# Nanobody replacements against a Helicobacter cupin

The target is a cupin from an unclassified Helicobacter, and the sequence shown may be just one domain of the protein.

Target sequence: MINWLNADFSKKVQFNKLVSSPASDEMQIVIPAGEEIKEHKSPSMIAIQVLKGEIELKVLCSMFTLKDGDMKVIDTGGVEHALKAKVDSVVRLSIYKK

The binder is a 116-residue nanobody, numbered sequentially along its chain rather than by an antibody scheme.

Starting design: QVQLVESGGGLVQPGGRLRLSCAASGFTFSTTLMQWYRQSPGTERELVAAILSILGFIDYGDSVKGRFTISRDNAKTTVYLEMNSLKPEDTATYYCSARLNWRDYWGRGTQVTVSS

The two are predicted to dock like this:
């Protein structure tokens, strides 16, 4: 059994791969308030879901606010995106394989 | 099985350079956080650098910023640590690690000695 909310916010951003299967890798991202993840491009298809907290998600020139339970799917590869935590947040990142 | 094999350590003069390699297998490399740690006798292990290939994420310990560069070769599933402007205080055993399921998996380490 995996408790996706098992998180330590006293450290910097943490990345924990919790599930690996032929269909996807599922990663827990622990983002303390005010921390961010900058990136230049994404894998092919991903899903970003906030399990706890509040995340500002930038996808190209668009901004989204995701709260508990919100999920954004980025279904096109090579799309730049970034995350910033407004409060201590736990994110599930699904990285699809094909 | 997770396997991590470090290489490239050795003896070098102050101001010199070394390149460490970590060959990884047994897990999906691009979606796994890879790290370099180091430990000197009588000290705790210290984070040197981290890389997560899928997100292009790179981080460095304060004492090595600007001197060390972490990089990767996804085709060879290998992480590198390019060490420049080496100082005697960089002398340590350098460990490659992979972060899976809230656990760190460790290689056996490679010794780096910078003689003054």
């Amino acid at each position: 059994m995996i408790n996706w909310l098992n998180a330590d916010f006293s450290k910097k951003v943490q990345f924990n791969k919790l599930v690996s299967s032929p269909a996807s890798d599922e990663m827990q991202i622990v983002i303390p308030a005010g921390e961010e993840i900058k990136e230049h491009k994404s894998p092919s298809m991903i899903a970003i879901q906030v399990l706890k907290g509040e995340i500002e998600l930038k996808v190209l020139c668009s901004m989204f606010t995701l709260k508990d339970g919100d999920m954004k799917v980025i279904d096109t590869g090579g799309v730049e995106h970034a995350l910033k935590a407004k409060v201590d947040s736990v994110v599930r990142l699904s990285i699809y394989k094909k | 099985q997770v396997q991590l094999v470090e290489s490239g350590g050795g003896l070098v003069q102050p101001g010199g350079r070394l390149r460490l390699s970590c060959a990884a297998s047994g897990f999906t490399f691009s979606t796994t956080l890879m790290q370099w740690y180091r430990q000197s006798p009588g000290t705790e292990r210290e984070l040197v650098a981290a890389i997560l290939s899928i997100l292009g994420f790179i981080d460095y310990g304060d004492s090595v910023k600007g001197r060390f560069t972490i990089s990767r070769d996804n085709a060879k599933t290998t992480v590198y640590l390019e060490m420049n402007s080496l100082k005697p205080e960089d002398t340590a055993t350098y460990y490659c690690s992979a972060r899976l399921n809230w656990r760190d998996y460790w290689g056996r380490g490679t010794q780096v000695t910078v003689s003054s």

The site centres on the target's strand from Q14 to L18, with neighbouring strand residues such as D25, M27, Q28 and I95. Loops carrying N6, K11 to V13 and H40 to P43 border it. The structures here, and every gain, loss or tie, come from computation rather than measurement.

Each step makes one or more binder replacements in the running best and is compared with it.

## CDR2 and CDR3 along the central strand

Step 1. What does L52N in CDR2 do?

Result: Predicted affinity falls sharply. L52 lies against target F15 and M27, whereas the asparagine variant cannot be placed reliably. A polar amide is probably a poor partner for these nonpolar side chains.

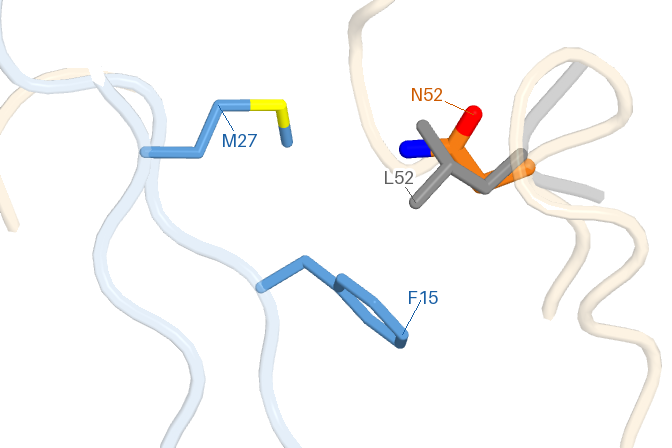
L52N beside target F15 and M27, with the old side chain gray, the new one orange and target residues blue, as in all close-ups. Throughout, dashed lines are the polar contacts of just the one model drawn; the text goes by what most predictions agree on, which may be fewer bonds.

Step 2. How does R99H in CDR3 fare?

Result: It is predicted to bind worse. R99 hydrogen-bonds to target N16, and with histidine the binding position becomes uncertain. The shorter, stiffer side chain may be unable to reach that partner.

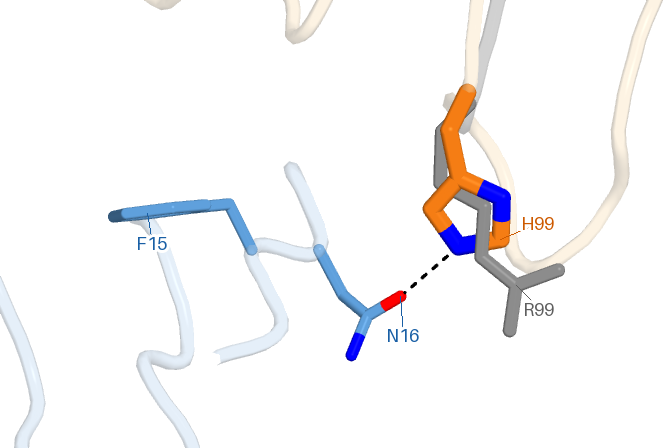
R99H with target F15 and N16.

Step 3. What follows from L52W + L100D + W102N?

Result: The combination is expected to hurt badly, and no dependable complex emerges. It crowds the binder position beside target F15, puts a charge where L100 rests on target K17, and removes the ring that spans target N6, N16, L18 and Q28. Any of these could be responsible.

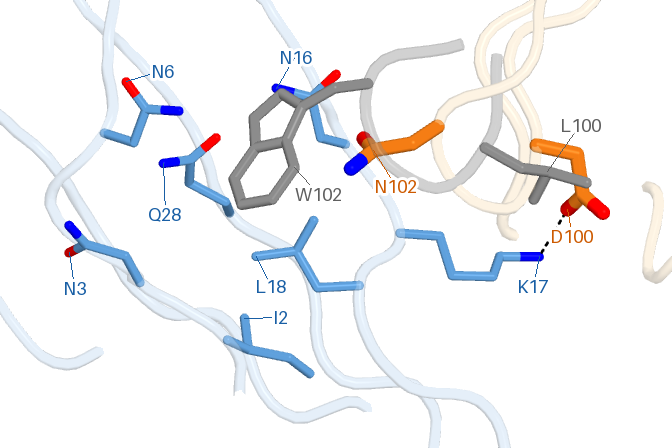
W102N and L100D with target N6, N16, K17, L18 and Q28.

## CDR1 around target K17

Step 4. What is the effect of T28Y?

Result: Predicted affinity is about unchanged, and threonine stays. The hydrogen bond to target K17 survives, as suits a bond made by the binder's backbone. The tyrosine also touches target K97, to no evident benefit.

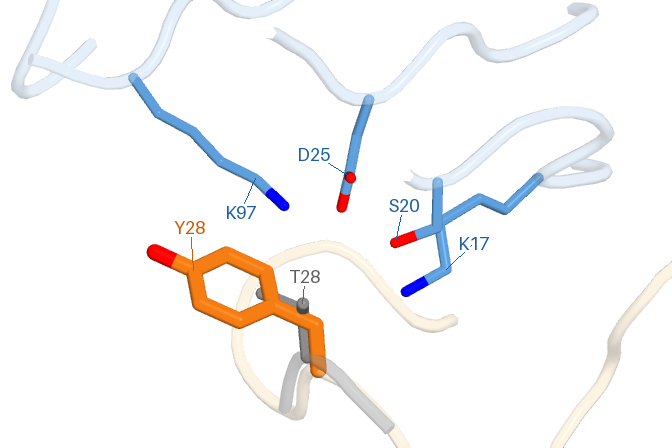
T28Y with target K17, D25 and K97.

Step 5. How does T31S compare?

Result: It is predicted to bind more tightly and becomes the running best. T31 hydrogen-bonds to target K17 and D25 and touches target I95. Serine keeps the K17 bond and leans on that lysine, giving up the other partners.

Binder T28, T32 and L100 lose their hold on target K17, while binder L33, L55 and F57 gain target Q14, S42 and V13, respectively. Dropping a methyl group may let the whole nanobody settle into a closer nonpolar fit.

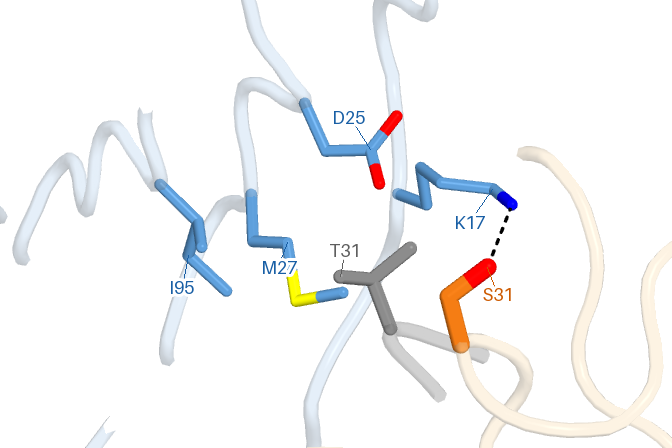
T31S with target K17, D25, M27 and I95.

## The flanks of the central strand

Step 6. What happens with D104F in CDR3?

Result: This variant is predicted to bind far more weakly. D104 forms a salt bridge with target K11, while phenylalanine finds no lasting partner. CDR1 regains hydrogen bonds to target K17 and D25, but the contacts with target Q14 and S42 disappear. The charge pair probably helps hold the nanobody in its new seating.

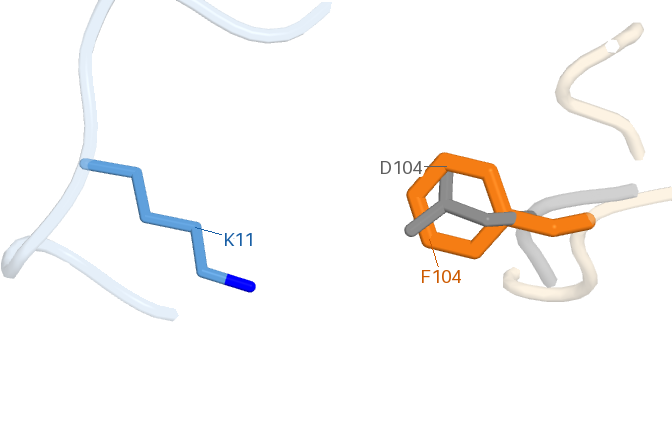
D104F with target K11.

Step 7. What does F57W + N101S + W102F do?

Result: Predicted affinity falls steeply. W57 retains target V13, F15 and I37, and S101 makes hydrogen bonds to the backbone of target K17, which N101 only grazes. F102 keeps target N16 and L18 but loses I2, N6 and Q28, hydrogen bonds included.

Phenylalanine is smaller than tryptophan and lacks its ring NH, making W102F a plausible cause, though it is not tested alone.

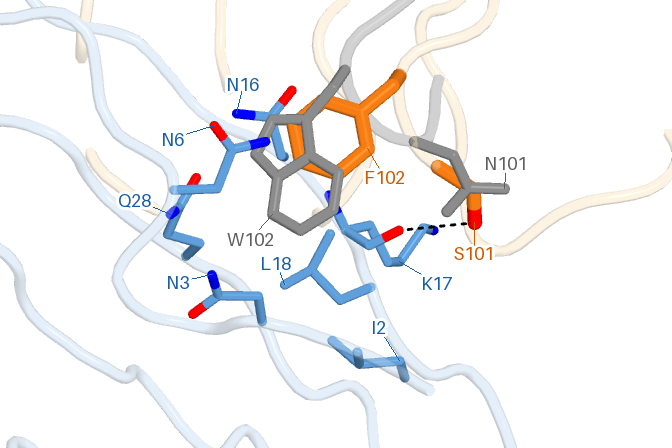
W102F and N101S with target N6, N16, K17, L18 and Q28.

Step 8. How does T28E in CDR1 fare?

Result: It is superior by the score and joins T31S in the running best. T28 now only brushes target K17, whereas glutamate forms a salt bridge with it. That attraction seems to outweigh repulsion from nearby target D25 and the loss of binder L52's contact with target M27. Since tyrosine made little difference earlier, charge looks more useful here than bulk.

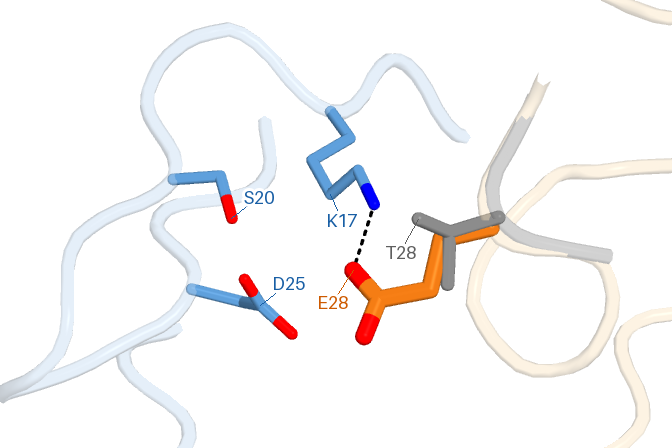
T28E with target K17, S20 and D25.

Step 9. What is the effect of R103E in CDR3?

Result: The prediction stays about level, so arginine remains. Neither side chain engages the target consistently, which probably explains why reversing the charge matters so little. Binder W102 loses its contact with target I2 at little apparent cost.

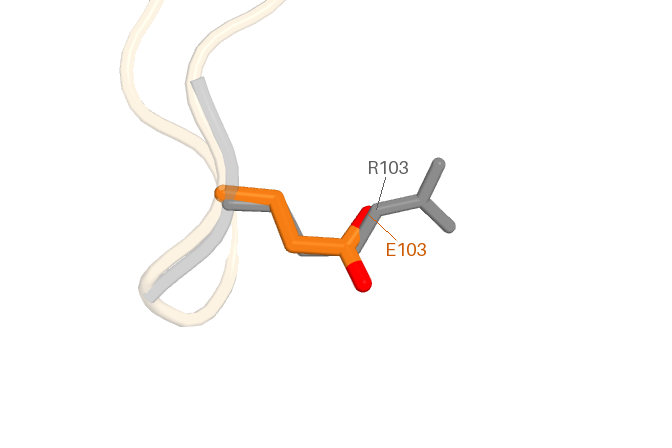
R103E, with no target residue near enough to be drawn.

Step 10. How does W102L compare?

Result: It is predicted to bind worse. W102 covers target I2, N3, N6, N16, L18 and Q28, hydrogen-bonding to Q28 and the N6 backbone. Leucine keeps only N16 and L18, much as phenylalanine did, although binder L52 regains target M27. Nonpolar character alone appears insufficient without tryptophan's breadth and hydrogen bonding.

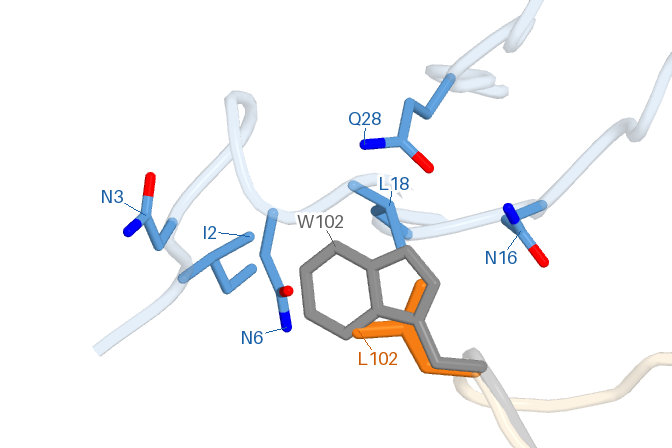
W102L with target I2, N3, N6, N16, L18 and Q28.

## CDR2 and its surroundings

Step 11. What follows from L52M + L55M + N101E?

Result: The variant is inferior by the score. M52 keeps target F15. M55 keeps target F15 and H40, exchanges S42 for I37 and L93, and adds a backbone hydrogen bond to H40. E101 skims target N16 and K17 without forming a salt bridge.

Binder I54 trades target P43 for M27, and binder W102 loses target I2. These contacts offer no clear explanation, though flexible methionines may cost more to hold in place than leucines.

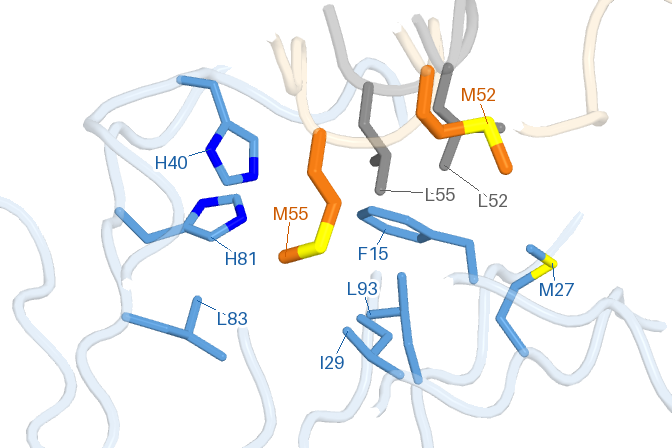
L55M and L52M with target F15, M27, H40 and L93.

Step 12. What happens with E28D + F57M + R99Y?

Result: Predicted affinity falls a long way, and the model finds no convincing placement. The replacements shorten the acid paired with target K17, remove the ring against target V13, F15 and I37, and displace the arginine bonded to target N16. Their separate effects cannot be told apart.

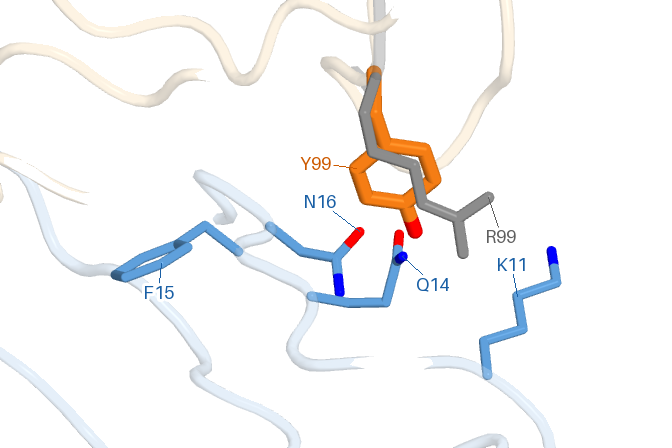
R99Y, laid onto the earlier design's pose, with target K11, Q14, F15 and N16.

Step 13. What does S31H + L55V + R99T do?

Result: It is expected to hurt severely, leaving the complex poorly defined. Histidine may crowd target K17 where serine fits, and valine may fall short of target F15, H40 and S42. Threonine probably cannot reach target N16. Every variant lacking R99 has fared worse, but only R99H isolates that position.

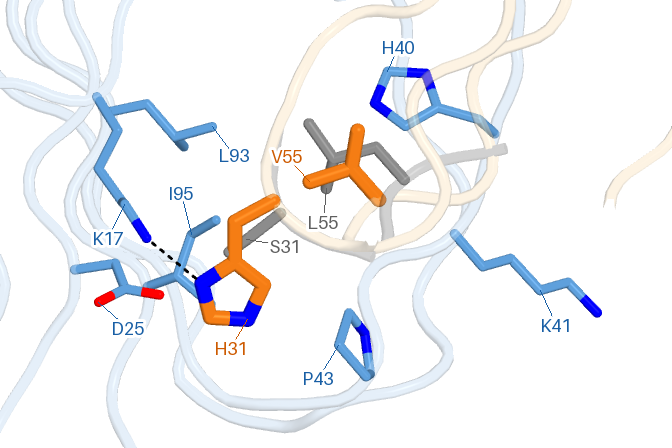
L55V and S31H with target K17, D25, H40, P43 and I95.

Step 14. How does D59W in CDR2 fare?

Result: It is predicted to bind much worse, with no trustworthy orientation. D59 lies against target K12 and forms a salt bridge with it, despite the like charge of nearby target E35. Tryptophan removes that pairing and adds considerable bulk, and either could be the problem.

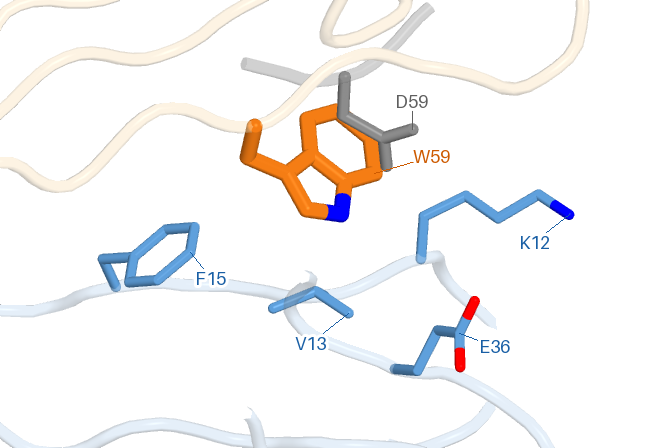
D59W with target K12, V13 and F15.

Step 15. What is the effect of L52G?

Result: The variant is far inferior by the score and cannot be positioned with confidence. Glycine leaves nothing to cover target F15 and may also loosen the loop. Together with L52N, this suggests that the position needs a substantial nonpolar side chain.

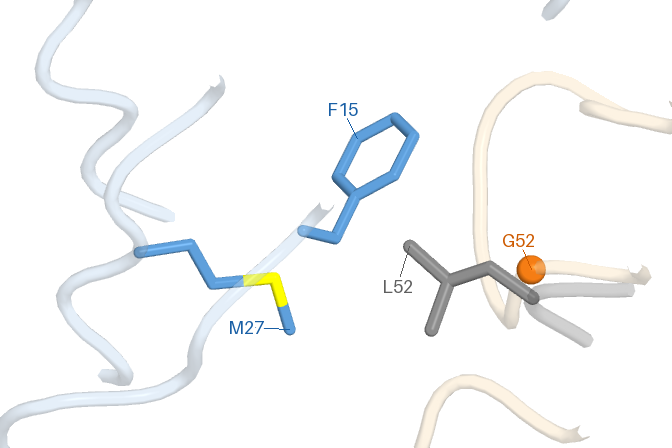
L52G, laid onto the earlier design's pose, with target F15 and M27.

## The loops around target Q14, F15 and I95

Step 16. How does L33I in CDR1 compare?

Result: Predicted affinity falls markedly. L33 touches target Q14 and F15, but isoleucine keeps only F15. Binder S31, L47 and F57 lose nonpolar contact with target K17, K12 and V13, respectively, while binder T32 bonds to target K17 and binder L52 regains target M27. The two side chains are equal in size, so branching next to the backbone probably disturbs the fit.

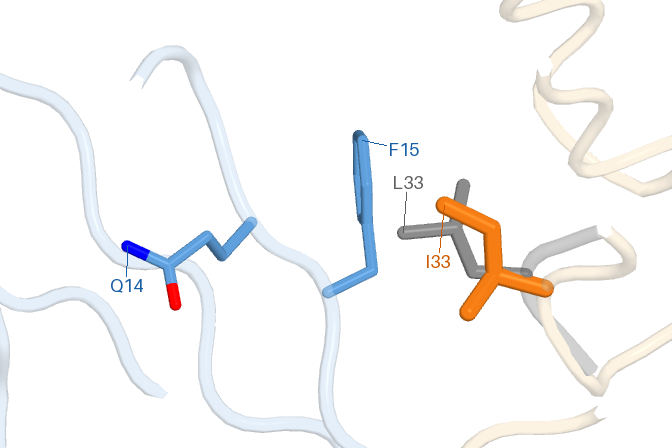
L33I with target Q14 and F15.

Step 17. What happens with I54R in CDR2?

Result: It is predicted to bind far more weakly, and no reliable arrangement is found. I54 sits against target P43 and I95. That nonpolar surface probably cannot accommodate a long, charged side chain.

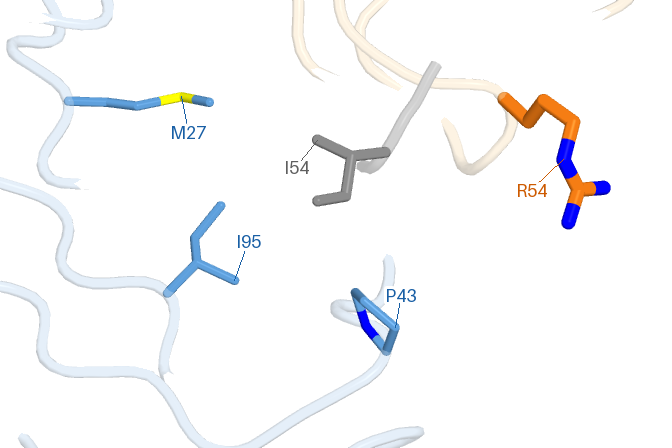
I54R, laid onto the earlier design's pose, with target M27, P43 and I95.

Step 18. What follows from L33V + D59E + W102L?

Result: These replacements are expected to hurt greatly, and the binding geometry is unresolved. W102L is already unfavorable alone. Valine shares isoleucine's early branching beside target Q14 and F15, and glutamate lengthens the acid facing target K12. Either may deepen the loss.

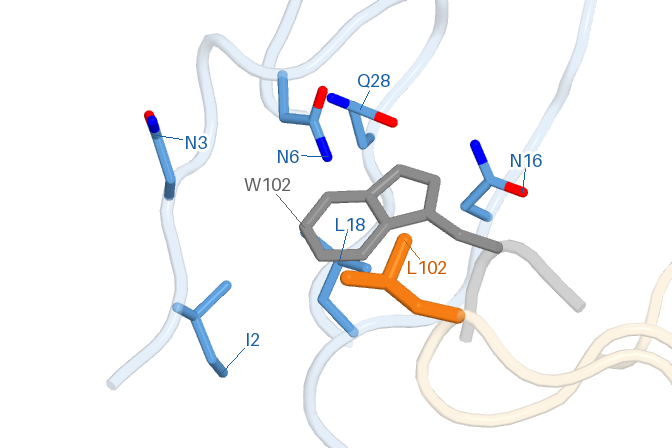
W102L with target I2, N3, N6, N16, L18 and Q28.

Step 19. What does L33F + G56D + R103E do?

Result: Predicted affinity rises, and the combination becomes the running best. F33 keeps target Q14 and F15, and binder L52 recovers target M27. Neither D56 nor E103 makes a persistent target contact, and R103E alone was neutral. A broader ring against target F15 is a reasonable explanation, but L33F is not isolated, so G56D or the combination may contribute.

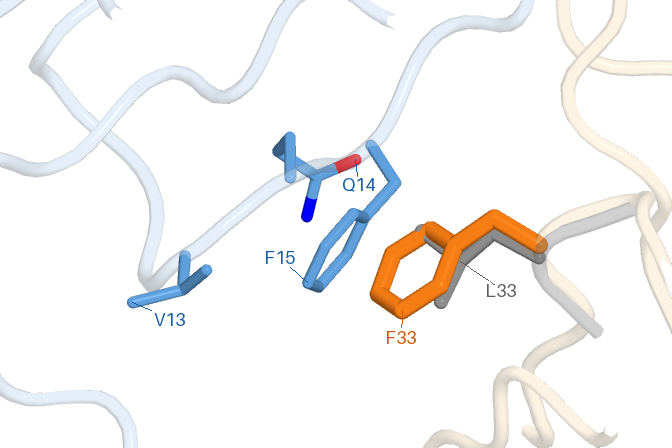
L33F with target V13, Q14 and F15.

## What this target wants from a binder

The best design overall carries T28E + T31S + L33F + G56D + R103E.

Final design: QVQLVESGGGLVQPGGRLRLSCAASGFEFSSTFMQWYRQSPGTERELVAAILSILDFIDYGDSVKGRFTISRDNAKTTVYLEMNSLKPEDTATYYCSARLNWEDYWGRGTQVTVSS

It is predicted to bind far better than the starting design, although its modelled interface is only moderately confident.

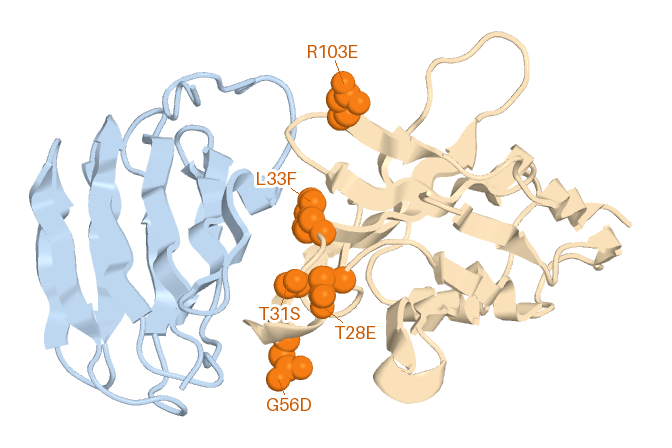
The final complex, with the target pale blue, the binder pale orange and side chains that differ from the start as orange spheres.

The predictions favor a nonpolar cluster around target F15, formed by binder F33, L52, L55 and F57, with I54 covering target P43 and I95. Position 33 works with leucine or phenylalanine, and position 52 does best with leucine. Support for L55 and F57 is less direct, since they change only in combinations.

In CDR3, the predictions favor tryptophan at 102, spreading across the target's N-terminal loop and bonding to N6 and Q28. They also favor arginine at 99 for target N16 and aspartate at 104 for target K11. In CDR1, a small serine at 31 suits target K17.

Glutamate at binder 28 and aspartate at 59 are favored near target K17 and K12, although their salt bridges are not among the final model's steady contacts. Position 103 tolerates either charge.

The predictions argue against asparagine or glycine at 52, arginine at 54, early branching at 33, smaller side chains at 99 or 102, and aromatic rings in place of the acids at 59 and 104.